Single substitutions in a minibinder against a Hymenolepididae FHA domain-containing protein

Target sequence: MTVLRLHWIGNLVMDCRFPESILSKVSDIYRPKVMEFPKNQEEVKIGREDSNSVNDFNLESCIYRPLITQHHATVKRTPNGKFELHDHSLNGTFVNYTRIGESVILRNDDIVCFGCFDSFGVEPGERVSGFPWDQKYVVYFGPPEDDPFMDDADNDQ

Starting binder sequence: SSAYFKLLSLIEKGMEEQAKKKGPESEHKYFVLRLLKIVLIKKYEEGKLNDKVMQRIFNVVVDVMQ

The predicted pose of the binder on its target:
């Protein structure tokens, strides 16, 4: 039994222009804390929400709305039980700070980032370093009971 | 190149204009323009700045300044 989860590790404080009084509501809109691939689906759609957009997970840039494309990325289950991340974006999808081409197989501990200004003129296989990353995730791929990002209650004390 | 310095000057002028305004919207626009300045300078220093990259940066600057 193996799950794929993307855990949010980005930064919203420097990137958010909303008043503190509504920041928690905006932060919930901007990024899911966990994107888990459902057992009963062959693919998951990730992108910016618009009136009629259909994504499984909605991402909103607090830096500049167009950085995230409406149909930004998909993750597809492969026949051999792996997961393939596909890029459809204008401003890039990145694995370990490297712009992916059409697709890449996700591995445990990969860092996935969606959209940045530093992507301009960056070709697949080239690296970026952007300030700041609001849409940054770490991949967990393995048994659900072994996910270190799901069990932090004892460490929060 | 001359185009690089013109674009850099445009961003800096935009930042100066936003710094004179008040409110969270102008503060955010200043922040975005500062990020674009950092990206522009980085691309120039790395030798990766071309007409297409400059046009994309310019288009974001214009959009932000509306």
């Amino acid at each position: 039994m193996t799950v794929l989860r993307l855990h949010w590790i980005g930064n919203l404080v420097m990137d958010c222009r909303f008043p503190e009084s509504i920041l928690s509501k905006v932060s919930d809109i901007y990024r899911p804390k966990v994107m888990e691939f459902p057992k009963n689906q062959e693919e998951v759609k990730i992108g910016r929400e618009d009136s009629n957009s259909v994504n499984d997970f909605n991402l909103e840039s607090c830096i500049y709305r167009p950085l995230i494309t409406q149909h930004h990325a998909t993750v597809k289950r492969t026949p051999n039980g792996k997961f393939e991340l596909h890029d459809h974006s204008l401003n890039g999808t990145f694995v370990n700070y490297t712009r992916i081409g059409e697709s890449v197989i996700l591995r445990n501990d990969d860092i996935v980032c969606f959209g940045c200004f530093d992507s301009f003129g960056v070709e697949p296989g080239e690296r970026v370093s952007g300030f700041p990353w609001d849409q940054k995730y770490v991949v967990y791929f393995g048994p659900p009971e072994d996910d270190p990002f799901m069990d932090d209650a004892d460490n929060d004390q | 190149s001359s185009a690089y310095f013109k674009l850099l000057s445009l961003i800096e002028k935009g930042m100066e204009e936003q710094a004179k305004k008040k409110g969270p919207e102008s503060e955010h626009k200043y922040f975005v323009l500062r990020l674009l300045k950092i990206v522009l300078i980085k691309k120039y220093e790395e030798g990766k700045l071309n007409d297409k990259v400059m046009q994309r940066i310019f288009n974001v600057v214009v959009d932000v300044m509306q």

The target was an FHA domain-containing protein from Hymenolepididae, and the binder had 66 residues. All structures and binding outcomes here were predicted by computation, and none came from an assay.

The site consisted mostly of target loops, with Phe117 and Asp118 in a helical segment. On the binder's second helix, Val32, Leu35, Leu36 and Val39 lay against target Phe117, while Lys42 and Lys43 formed salt bridges with target Asp118. On its third helix, Val53, Arg56, Ile57 and Val60 surrounded target Phe120, and Val60, Asp63 and Val64 met target Tyr64. Each candidate carried one binder substitution and was compared with the reference, the best design up to that point, initially the starting sequence.

1. Put simply, K42Y made the binder stick to the target less tightly in the prediction. Binder Lys42, on the second helix, had formed a salt bridge with target Asp118 and hydrogen bonds with target Ser129. Tyrosine held no lasting contact, probably because its rigid, neutral ring could not replace a flexible, positively charged chain beside an acidic residue.

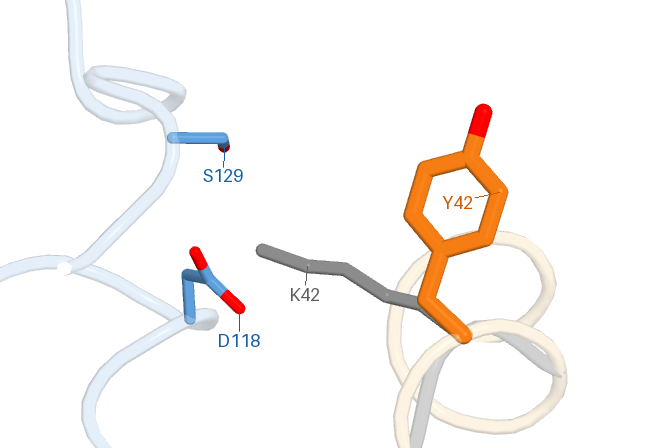
K42Y beside target Asp118 and Ser129, with the old side chain in gray, the new one in orange and target residues in blue. The close-ups each come from a single predicted structure, whose polar contacts are dashed; the text goes by what most predictions agree on, which may be fewer bonds.

2. Once E25K was introduced, the binder was predicted to be neither appreciably tighter nor weaker. Neither glutamate nor lysine at this second-helix position engaged the target consistently, which may explain why reversing the charge mattered so little. The reference was unchanged.

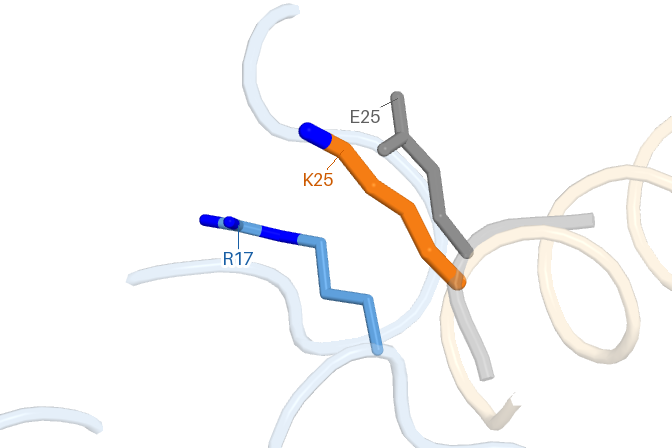
E25K, shown with target Arg17.

3. The V60W mutant was expected to bind less avidly than the reference. Binder Val60 sat among target Tyr64, Phe117 and Phe120. Tryptophan kept these partners and also reached target Leu67 and Asn91. Binder Val39 and Lys43 gained packing on target Phe120, but Lys43 lost its hydrogen bond to the target Asp118 backbone. The large ring may have crowded a space already well filled by valine.

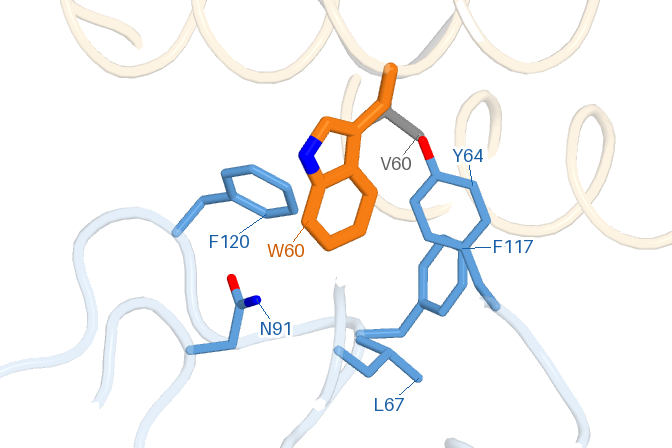
V60W among target Tyr64, Leu67, Asn91, Phe117 and Phe120.

4. I41E made the modelled binder stick to the target more tightly. Neither the isoleucine nor the glutamate at this second-helix position had a persistent target contact, so the contacts did not explain the gain. Glutamate may have suited the binder's own helix surface better, although this was untested. The candidate became the reference, and Glu41 was carried forward.

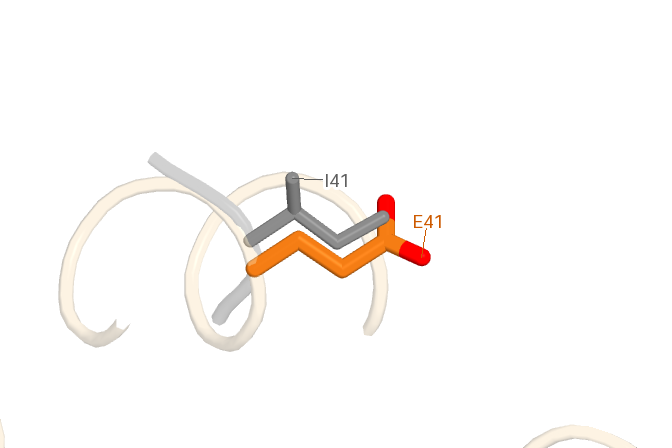
I41E, with no target residue close enough to be drawn.

5. With R56F introduced, the predicted binding became much weaker. Binder Arg56, on the third helix, had rested against target Leu90 and Phe120 and hydrogen-bonded to target Asn91. Phenylalanine retained only Phe120, and binder Val60 lost contact with target Phe117. An aromatic ring apparently could not stand in for arginine's long stem and hydrogen-bonding tip.

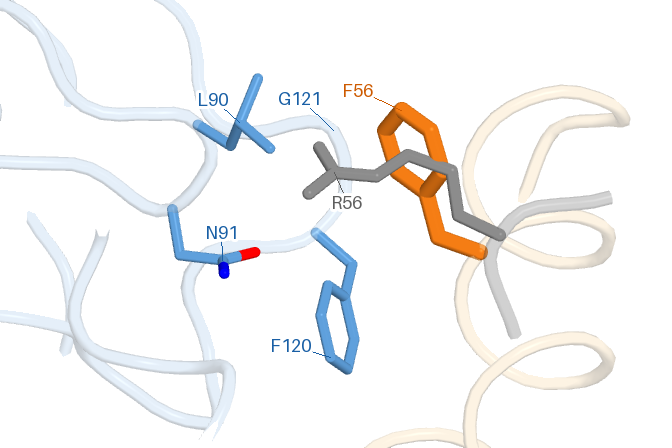
R56F near target Leu90, Asn91, Phe120 and Gly121.

6. The F31Y mutant was expected to bind about as well as the reference. In the reference, binder Phe31 on the second helix lay against target Val13. Tyrosine lay against target Asp15 instead, and binder Lys42 gained a hydrogen bond to the target Ser129 backbone. This loop region seemed to accommodate either ring, and the substitution was not kept.

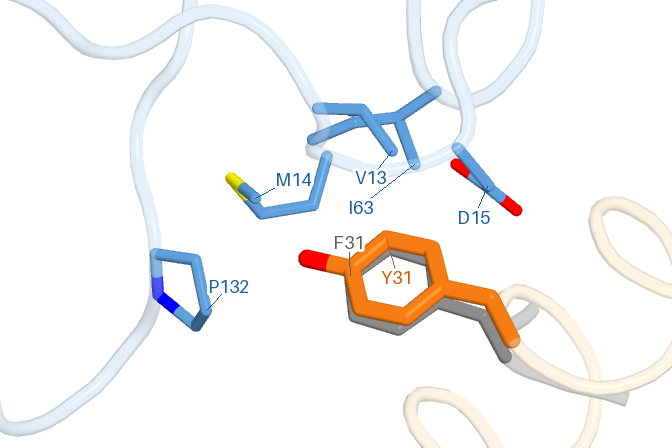
F31Y with target Val13, Met14, Asp15, Ile63 and Pro132.

7. Put simply, I57M made the binder stick far less tightly in the prediction. Methionine touched target Phe120 as binder Ile57 had, but binder Val60, a helical turn away, lost target Phe117. The branched isoleucine may have braced this hydrophobic cluster better than a flexible chain, though the small change in contacts hardly accounted for so large a loss.

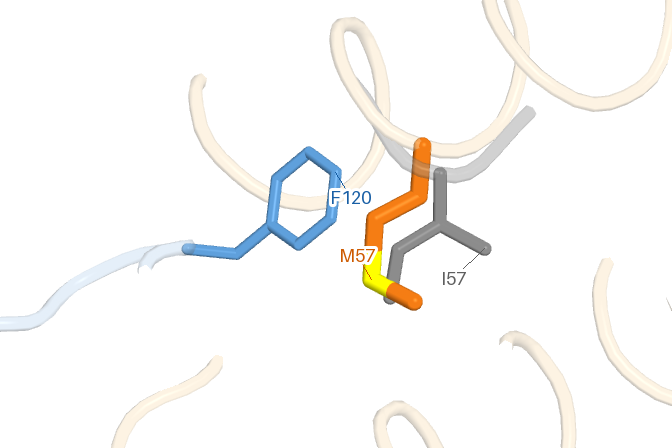
I57M against target Phe120.

8. Once R56I was introduced, the design became a weaker binder in the model. Like phenylalanine, isoleucine kept target Phe120 but gave up target Leu90 and the hydrogen bond to target Asn91. Binder Val60 again lost target Phe117, while binder Lys43 gained contact with Phe120. Both replacements suggested that hydrophobic packing alone was insufficient here, and that arginine's reach and polar end mattered.

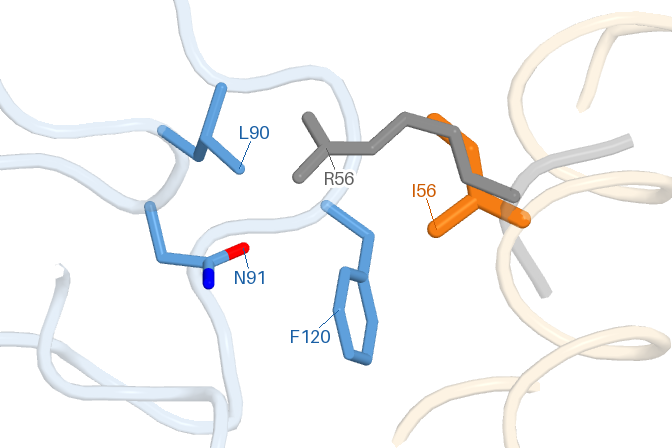
R56I with target Leu90, Asn91 and Phe120.

9. The V32T mutant was predicted to bind less avidly than the reference. Threonine preserved binder Val32's contact with target Phe117 and added a hydrogen bond to the target Ile63 backbone, but the binder shifted on the target. Binder His28 moved from target Arg17 toward Ile22 and Cys62, and binder Arg56 lost target Leu90. The new bond apparently did not compensate for the displacement, or for placing a hydroxyl beside a nonpolar ring.

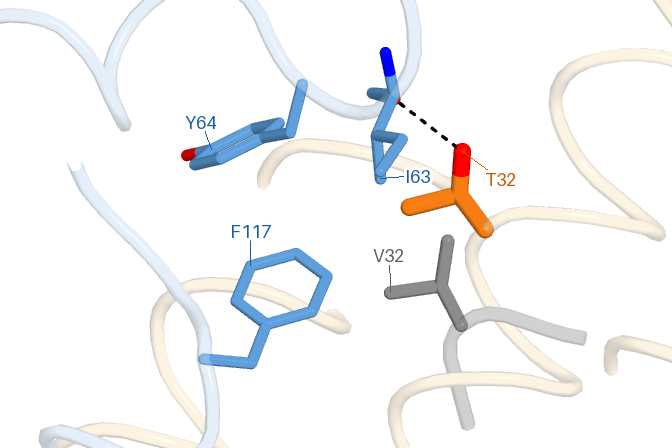
V32T beside target Ile63, Tyr64 and Phe117.

10. K42H left the modelled binder sticking less tightly. Histidine only grazed target Asp118 and Ser129, where binder Lys42 had made a salt bridge and a hydrogen bond. Histidine is shorter than lysine and mostly uncharged at neutral pH. Together with K42Y, this pointed to a need for both length and positive charge.

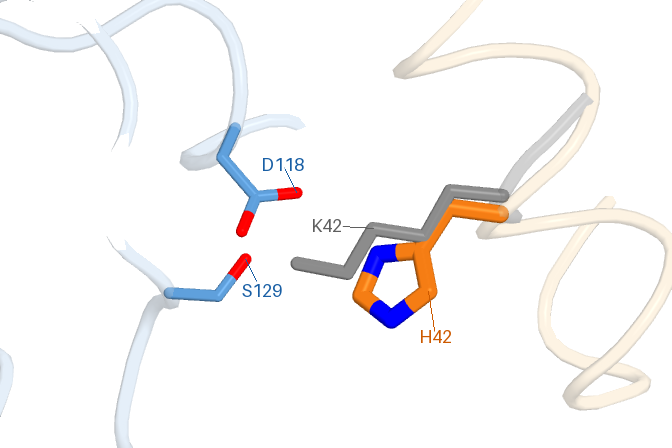
K42H near target Asp118 and Ser129.

11. With V64T in place, the design was computed to be a weaker binder. Binder Val64, near the end of the third helix, had lain against target Tyr64, whereas threonine made only marginal contact. Binder Arg56 also lost target Leu90. Since the two side chains are similar in size, the exchange of a methyl for a hydroxyl beside the aromatic ring was the likely cause.

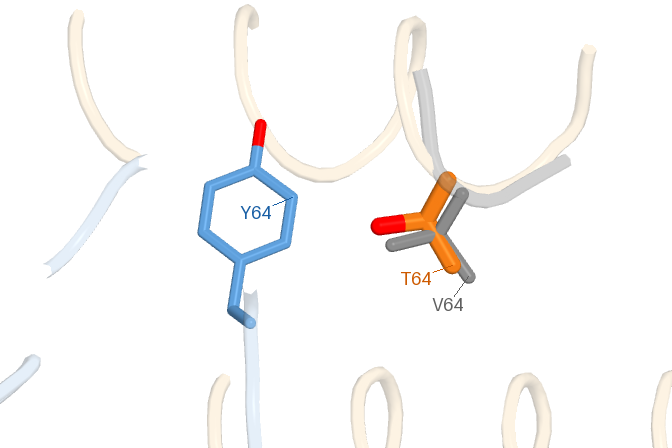
V64T next to target Tyr64.

12. The V60I mutant was expected to bind less avidly than the reference. Isoleucine met the same target residues as valine: Tyr64, Phe117 and Phe120. Farther away, binder His28 exchanged its packing on target Arg17 and Ile63 for contacts with target Ile22 and Cys62, and binder Phe31 reached target Phe18. As with tryptophan, extra bulk seemed to disturb the fit, even when it amounted to one carbon.

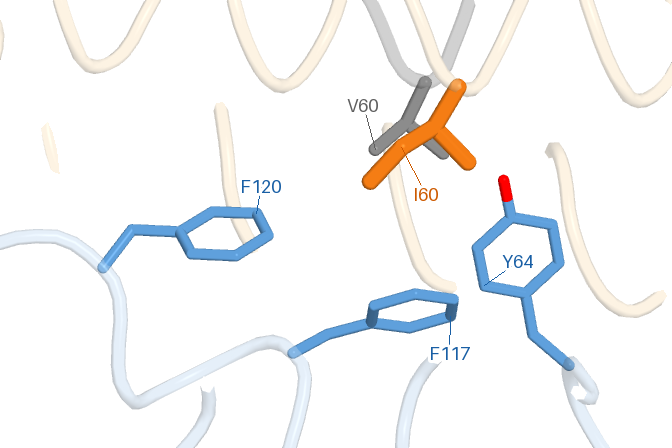
V60I among target Tyr64, Phe117 and Phe120.

13. Put simply, L36T made the binder stick much less tightly in the prediction. Threonine still touched target Phe117, as binder Leu36 had, but binder Val60 lost that ring and binder Lys43 lost its hydrogen bond to the target Asp118 backbone. The shorter, more polar side chain probably covered Phe117 poorly and loosened the packing around it.

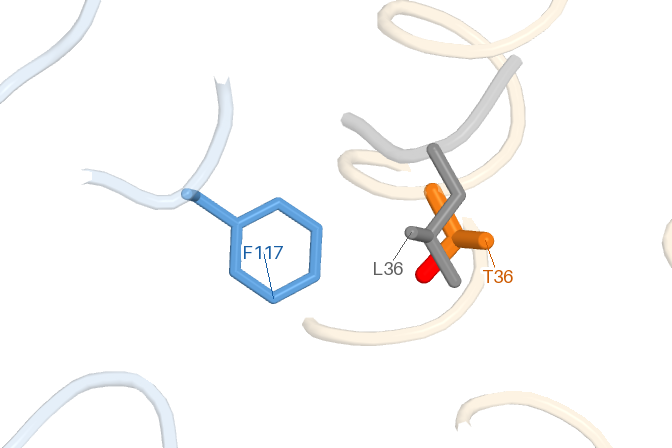
L36T against target Phe117.

14. Once L35F was introduced, the predicted binding became weaker. Binder Leu35 had contacted both Phe117 and Phe131 of the target. Phenylalanine kept Phe117 and reached target Ile63 and Pro132, but gave up Phe131. The flat, larger ring may have fitted between the two target phenylalanines less well than leucine.

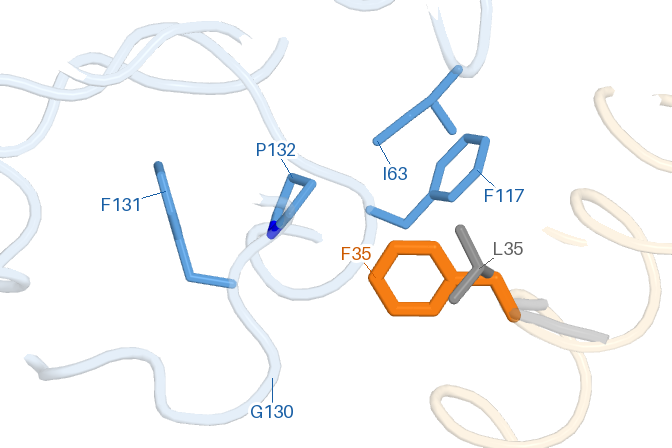
L35F with target Ile63, Phe117, Gly130, Phe131 and Pro132.

15. The K43R mutant was expected to bind more avidly than the reference. Arginine preserved binder Lys43's salt bridge with target Asp118 and its hydrogen bonds to the target backbone at Asp118 and Phe120, and it added packing on target Gly121. Elsewhere, binder Lys48 formed a salt bridge with target Glu126, and binder Arg56 hydrogen-bonded to the target Leu90 backbone. The broad guanidinium group plausibly anchored this loop better at the same charge. The candidate became the reference, carrying I41E+K43R.

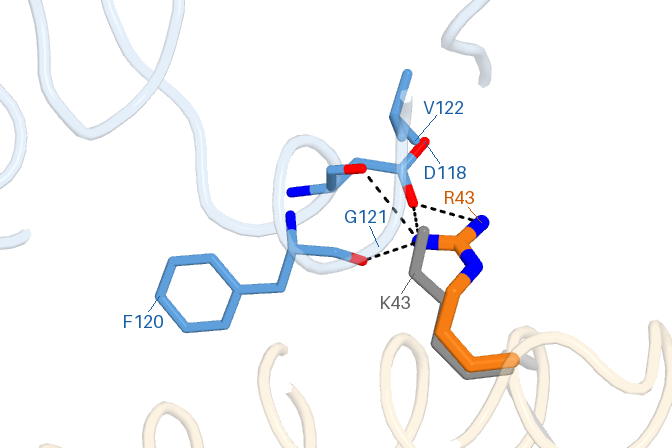
K43R with target Asp118, Phe120, Gly121 and Val122.

16. V39I made the modelled binder stick far less tightly. Isoleucine kept binder Val39's contacts with target Phe117 and Phe131 and also touched target Asp118. No contact was lost to explain the drop. One possibility was that the added carbon crowded Asp118, the partner of binder Lys42 and Arg43. The substitution was not kept.

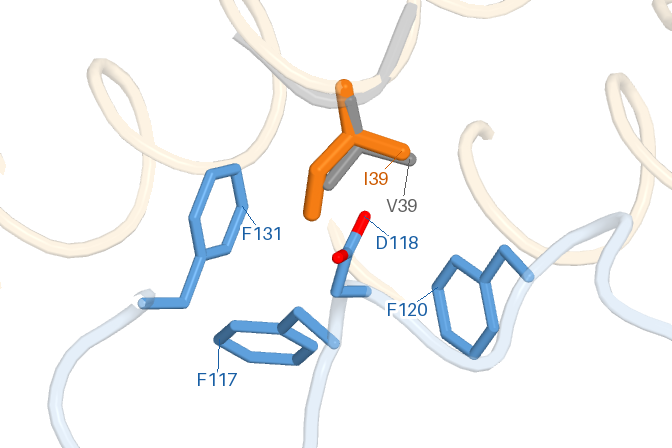
V39I among target Phe117, Asp118, Phe120 and Phe131.

The best design overall was candidate 15, with I41E+K43R. It was predicted to bind far better than the starting design, and its interface was modelled with confidence.

Final binder sequence: SSAYFKLLSLIEKGMEEQAKKKGPESEHKYFVLRLLKIVLEKRYEEGKLNDKVMQRIFNVVVDVMQ

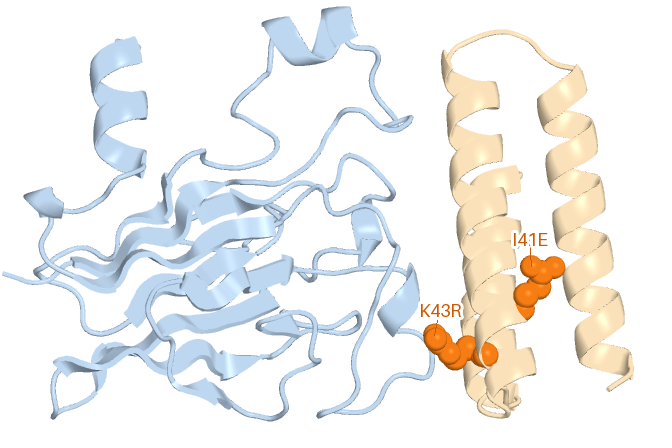
The final complex, with the target in pale blue, the binder in pale orange and the side chains that differ from the start as orange spheres.

The predictions favored closely fitted aliphatic side chains over the target's aromatic residues. Binder Val32, Leu35, Leu36 and Val39 covered target Phe117, with Leu35 and Val39 also meeting Phe131. Binder Ile57 and Val60 covered target Phe120, and Val60 and Val64 covered target Tyr64. Around this core, the predictions favored long, positively charged binder residues: lysine at 42 and arginine at 43 for target Asp118, and arginine at 56 for target Leu90 and Asn91. Binder His28, Val53 and Asp63 also contacted the target but were not varied. Away from the interface, glutamate was preferred to isoleucine at 41, while positions 25 and 31 tolerated the substitutions tried.

The changes to avoid, according to the predictions, were added bulk at binder positions 35, 39 and 60, threonine at 32, 36 and 64, methionine at 57, and loss of the basic side chain at 42 or 56. Across these candidates, a close fit appeared to matter more than reaching additional target residues.